User: The binder covers a largely nonpolar stretch of beta sheet, and its bordering loops, on pyridoxamine 5'-phosphate oxidase from Nocardioides.

The target sequence is: MSIPVEIADLAAALEDFGAGYLLTVSTSAGVKAVTVEPTLEGGTLLVRAPGRGTLANLAAHEAVTVLFPPREPRGHTLLVDGTATACGDTGEDVRVEPTGAVLHRPADHADGPPAPGAGGCGHDCTPVT

The 65-residue starting minibinder is: SLNPSVELENGPIPVSSPYMREAMKEAFRRVYRRFLIANGITSEREIQRYIREMLRLLEREFRKQ

This is the structural model for those sequences.
Amino acid sequence: MSIPVEIADLAAALEDFGAGYLLTVSTSAGVKAVTVEPTLEGGTLLVRAPGRGTLANLAAHEAVTVLFPPREPRGHTLLVDGTATACGDTGEDVRVEPTGAVLHRPADHADGPPAPGAGGCGHDCTPVT
Amino acid sequence: SLNPSVELENGPIPVSSPYMREAMKEAFRRVYRRFLIANGITSEREIQRYIREMLRLLEREFRKQ
Repeated sequence: MSIPVEIADLAAALEDFGAGYLLTVSTSAGVKAVTVEPTLEGGTLLVRAPGRGTLANLAAHEAVTVLFPPREPRGHTLLVDGTATACGDTGEDVRVEPTGAVLHRPADHADGPPAPGAGGCGHDCTPVT
Repeated sequence: SLNPSVELENGPIPVSSPYMREAMKEAFRRVYRRFLIANGITSEREIQRYIREMLRLLEREFRKQ
């Protein structure tokens, strides 16, 4: 299940998360996921030096999704969709412009629903739903 | 024609739990759908076919973990 996060609220939502995965797609339809530590600056995510394979993918196709795992067990995952381009003095960094975001919780928990408060800030951070 | 593949490159973020694996699958669906549409694949039936194949490859990568 997914709870929309407004882009304007992304900065607050990101305070509950840390490292994540940057997902890019090659021209041959290969999906590459690499571990990243993005920082939010001026409404965009800055990713330092995610690697040459990621940069090659982005040179051909700009679509990305960034996955931030929950810090707490069974908490919400933050998924940020966006477009990305190379940046920085040597073109080795990546800047992601977010286009949409959701707090996502997989539906099939063996233990039942997560306890209230363990990742439930989504109601407070997400003005709808 | 497109030949799906999956690479999970290094990192300490564990994807061993079924919970995290399902979250990763959703992220893969979202980025891959946008890629497919940008590549002119707009039939929902074909989009779902490509996504199923990609997710099968992702599940194989999970078993390597």

How do they meet?

Reply: A short binder strand pairs with the sheet's edge at target Val31 and Ala33, while the binder's first helix lies across its face. All structures and binding effects here are computed, not measured. Each round's swaps are made on the binder and compared with the baseline, the best design so far.

User: Is the Arg34Glu variant a stronger binder than the start?

Reply: No, it is predicted to be equivalent. Arginine on the helix hydrogen-bonds to the backbone of target Val64 and Gly82. Glutamate only grazes target His61 and Ala63, so those bonds seem dispensable.

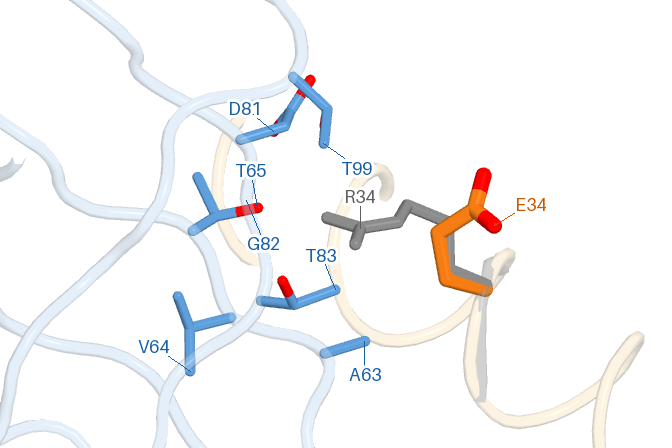
Arg34Glu near target Ala63, Val64 and Gly82, with the old side chain gray, the new orange and target residues blue. Only one of the repeated predictions is pictured each time, with dashes for its possible hydrogen bonds; the text follows the consensus of the predictions, so the two can differ.

User: What is the direction of any change with Tyr19Phe plus Arg34Ala?

Reply: No change is predicted. Without the hydroxyl, position 19 loses hydrogen bonds to the backbone of target Arg74 and Gly75, but its ring stays against Arg74, Arg105 and Pro106. Alanine, like glutamate, gives up Arg34's bonds.

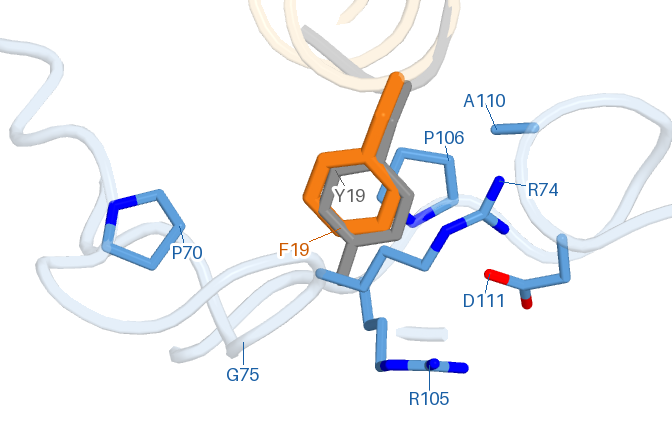
Tyr19Phe beside target Arg74, Gly75 and Pro106.

User: Would Ala27Arg with Phe28Lys help or hurt?

Reply: Hurt badly, the prediction says. Mid-helix, Ala27 rests on target Leu67, and Phe28 on target Leu23, Val31 and Ala33. The variant cannot be placed reliably, but burying two long, charged side chains on this greasy surface is a plausible cause.

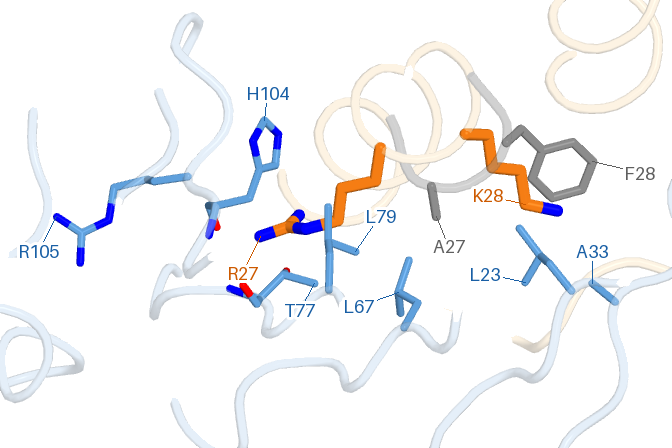
Ala27Arg and Phe28Lys, laid onto the earlier pose, near target Leu23, Ala33 and Leu67.

User: Were the binder to carry Met24Trp, how would it fare?

Reply: Likely on par, as modelled. Tryptophan keeps methionine's contacts with target Tyr21 and Leu67 and adds Leu23 and Ala33. Binder Phe28 loses Ala33, however, so the bulk may just redistribute the packing.

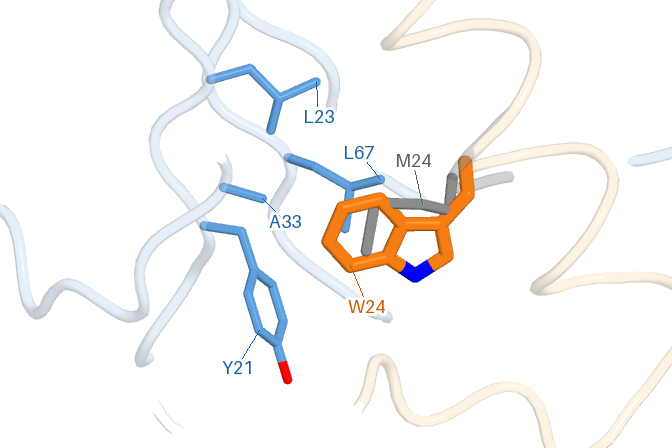
Met24Trp among target Tyr21, Leu23, Ala33 and Leu67.

User: Which way does binding move with Leu2Gln and Pro12Ala?

Reply: Predicted binding stays flat. Glutamine gives up leucine's contact with target Ala29, and position 12 merely brushes target Thr35 either way. Both loop positions look peripheral.

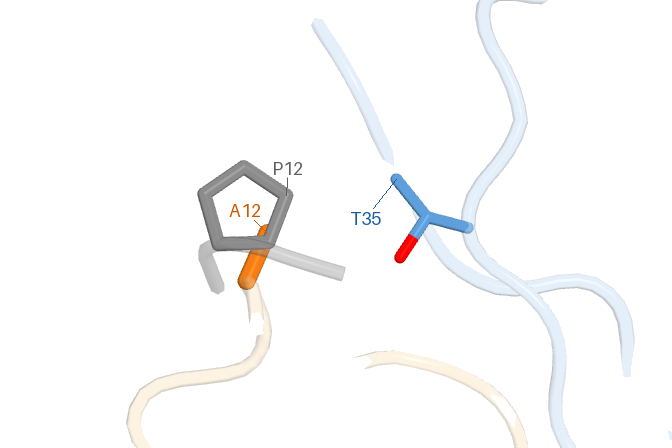
Pro12Ala near target Thr35.

User: Is the Leu2Tyr variant stronger?

Reply: No, it is computed to be equivalent. Tyrosine leans on target Ala29 as leucine does, and its ring finds no new partner.

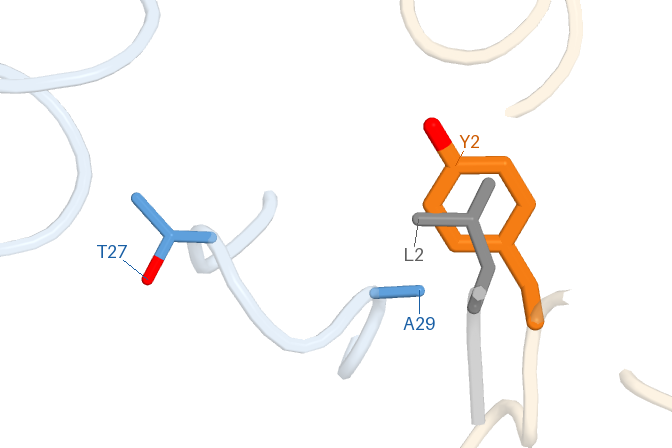
Leu2Tyr near target Thr27 and Ala29.

User: In what direction, if any, do Ala23Val and Arg30Leu shift binding?

Reply: Downward, in the prediction. Valine adds target Leu67 and Pro106 to alanine's contact with Thr77, but leucine forfeits Arg30's salt bridge to target Asp81 and its contact with Val102. The lost charge pair may be responsible, though crowding by valine is also possible.

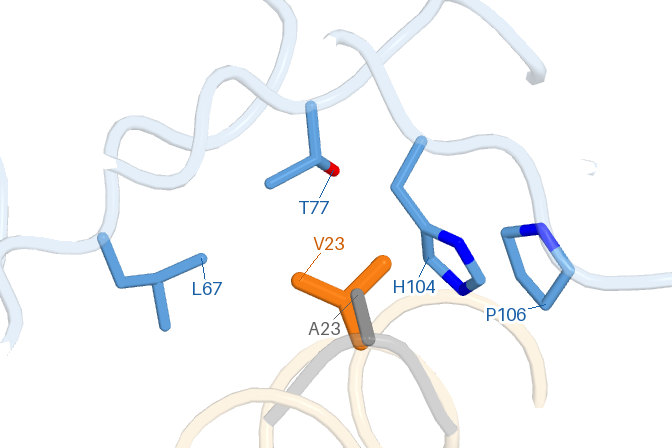
Ala23Val among target Leu67, Thr77 and Pro106.

User: Would Leu8Met with Phe35Tyr help or hurt?

Reply: Neither is expected. Strand position 8 stays in only faint contact, and tyrosine covers target Val25, Ala29 and His61 just as phenylalanine does.

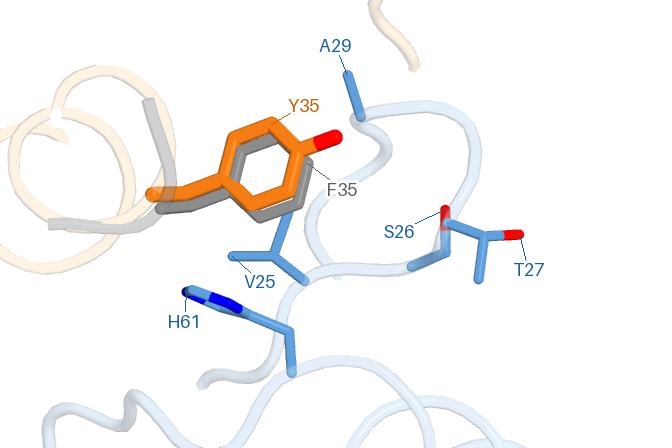
Phe35Tyr beside target Val25, Ala29 and His61.

User: How would a binder carrying Arg34Leu and Phe35Ser fare?

Reply: Likely worse, as computed. Leucine loses Arg34's hydrogen bonds, while little serine keeps only target Val25, leaving Ala29 and His61. Since position 34 tolerates glutamate and alanine, the missing ring is the likelier cause.

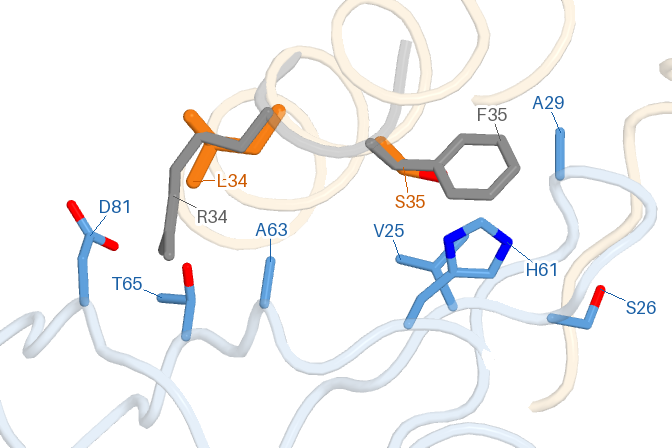
Arg34Leu and Phe35Ser near target Val25, His61 and Ala63.

User: Which way does binding go with Glu22Asp and Phe35Trp?

Reply: Upward, by prediction, and both swaps enter the baseline. The shorter aspartate keeps glutamate's contact with target Pro106 and adds a hydrogen bond to His104. Tryptophan covers the same three residues as phenylalanine. Elsewhere, binder Glu9 trades a salt bridge with target Lys32 for hydrogen bonds to Thr35. This round cannot divide the credit.

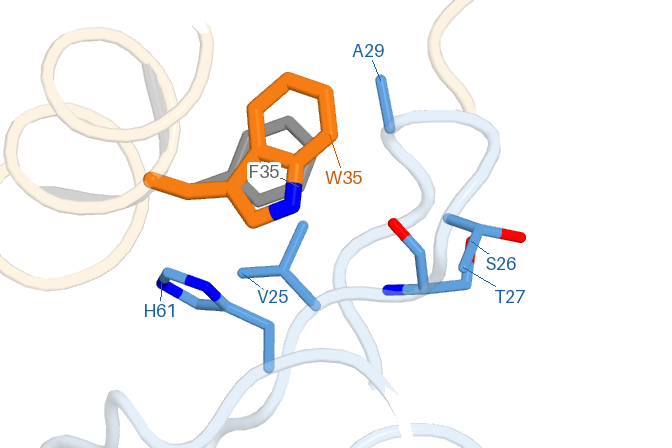
Phe35Trp beside target Val25, Ala29 and His61.

User: Is a variant with Leu2Ala and Asp22Val stronger than this baseline?

Reply: No, it is predicted to be weaker. Valine still meets target Pro106 but cannot hydrogen-bond to His104, and binder Glu9 loses its bonds to target Thr35. Position 2 hardly reaches the target before or after, which points toward the loss of aspartate.

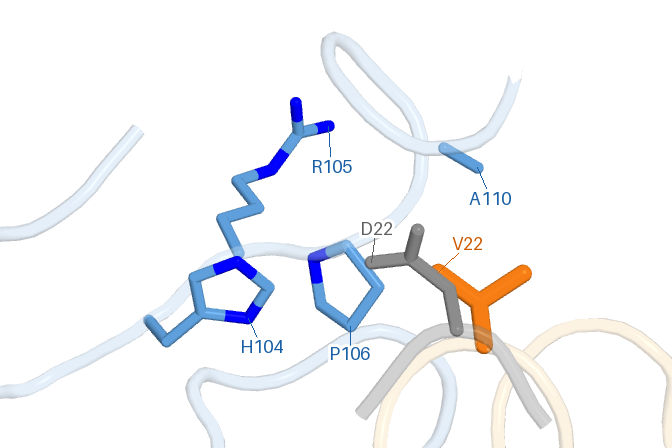
Asp22Val near target His104 and Pro106.

User: What direction does any change take with Leu8Phe and Arg30Tyr?

Reply: Downward: modelled binding deteriorates. Phenylalanine adds target Ala33 to leucine's contact with Tyr21. Tyrosine lies against target Leu79, Asp81 and Val102 but forms no salt bridge. Both variants lacking Arg30 decline, suggesting its charge matters, though each carries a second swap.

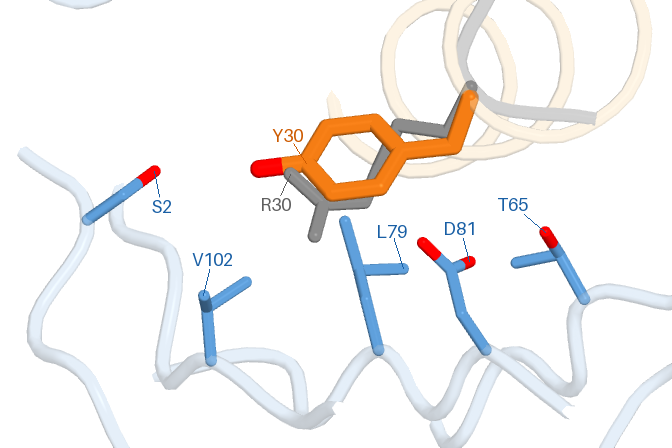
Arg30Tyr among target Leu79, Asp81 and Val102.

User: Would Tyr32Phe help or hurt?

Reply: It is predicted to help, and joins the baseline. The helix ring keeps target Ala29 and Val31 and now also meets Val25, while binder Trp35 gains target Thr27. Shedding the polar hydroxyl probably suits this nonpolar patch.

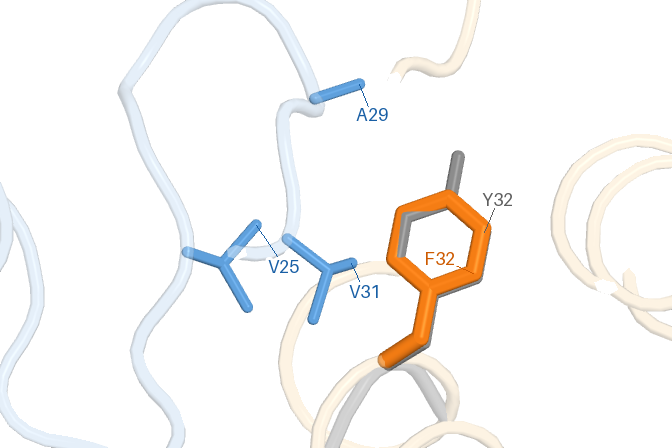
Tyr32Phe against target Val25, Ala29 and Val31.

User: Were the binder to carry Trp35Phe, how would it compare?

Reply: Likely on par, in the model, so tryptophan stays. Phenylalanine loses a hydrogen bond to the backbone of target Ser26 but still covers Val25, Thr27, Ala29 and His61. This hints that Asp22 supplies the earlier pair's predicted gain.

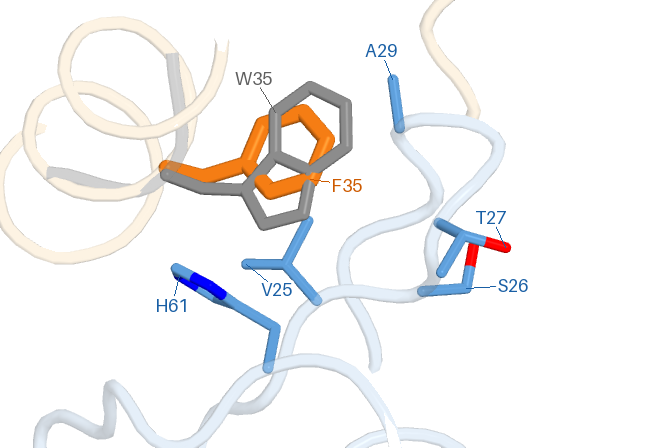
Trp35Phe near target Val25, Ser26 and His61.

User: Which direction does binding move with Glu9Leu?

Reply: Nowhere, as computed. Just past the binder strand, leucine keeps the backbone bond to target Ala33 and the contact with Val34. A backbone-to-backbone bond with target Thr35 replaces glutamate's side-chain bonds, perhaps compensating.

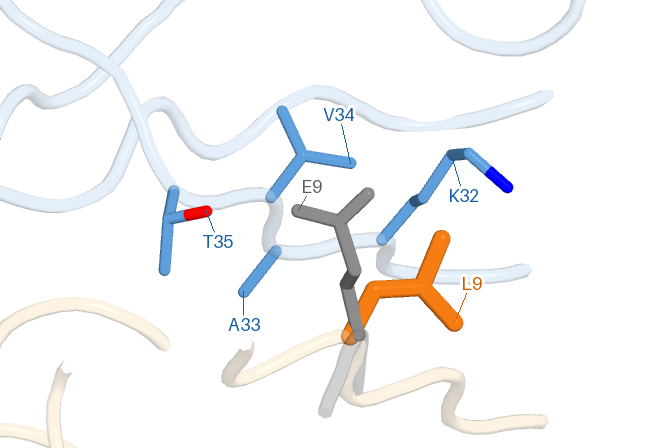
Glu9Leu along target Ala33, Val34 and Thr35.

User: Is the variant with Pro4Ile and Trp35Tyr stronger?

Reply: No, the prediction is equivalent. Loop position 4 only skims target Ala29 either way. Tyrosine still covers target Val25, Ala29 and His61, hydrogen-bonding to the backbone of Thr27 and Ala29 instead of Ser26. Any of the three rings seems to serve.

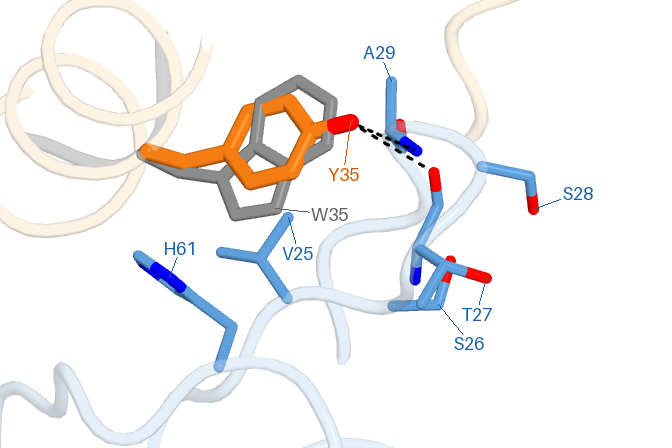
Pro4Ile aside, Trp35Tyr is shown near target Val25, Thr27 and Ala29.

User: And the direction of any change with Glu7Pro?

Reply: Downward, according to the model. Glu7 makes backbone hydrogen bonds with target Val31 and Ala33 and a salt bridge with Lys32. Proline holds no lasting contact, and binder Ser5 loses its backbone bonds too. Lacking an amide hydrogen, proline probably breaks the strand pairing.

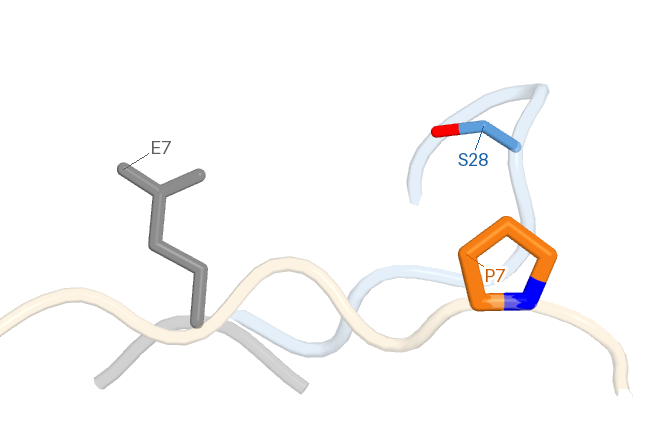
Glu7Pro near target Ser28, with the old binder laid onto the new pose.

User: Which design is best overall?

Reply: The one carrying Glu22Asp, Tyr32Phe and Phe35Trp. It is predicted to bind far better than the start, with a confidently modelled interface.

Its sequence is: SLNPSVELENGPIPVSSPYMRDAMKEAFRRVFRRWLIANGITSEREIQRYIREMLRLLEREFRKQ

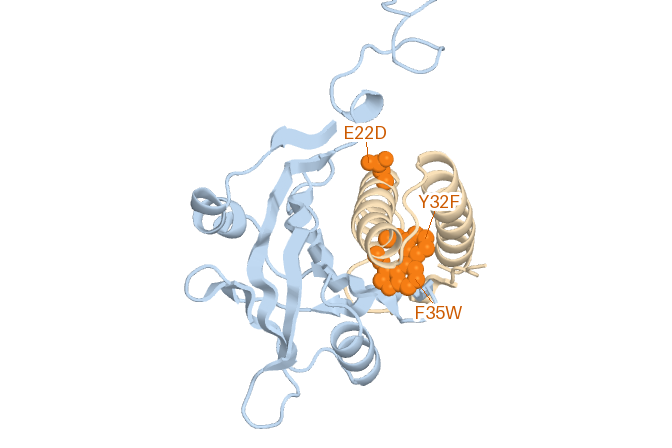
The final complex, with the target pale blue, the binder pale orange and side chains differing from the start as orange spheres.

User: What does this target want from a binder?

Reply: The predictions favor an intact edge strand, with binder Ser5, Glu7 and Glu9 pairing along target Ala29 to Ala33. They favor a nonpolar helix face, with Ala27 and Phe28 over target Leu67 and Leu23, phenylalanine at 32 and an aromatic ring at 35 over target Val25. Around that core, paired swaps suggest aspartate at 22 for target His104 and arginine at 30 for target Asp81. Binder positions 2, 4, 12 and 34 look permissive.

The changes to avoid, on these predictions, are proline at 7, charges at 27 and 28 together, and probably a small residue at 35 or the loss of Asp22 or Arg30. Extra bulk at 2 or 24 brings no computed gain.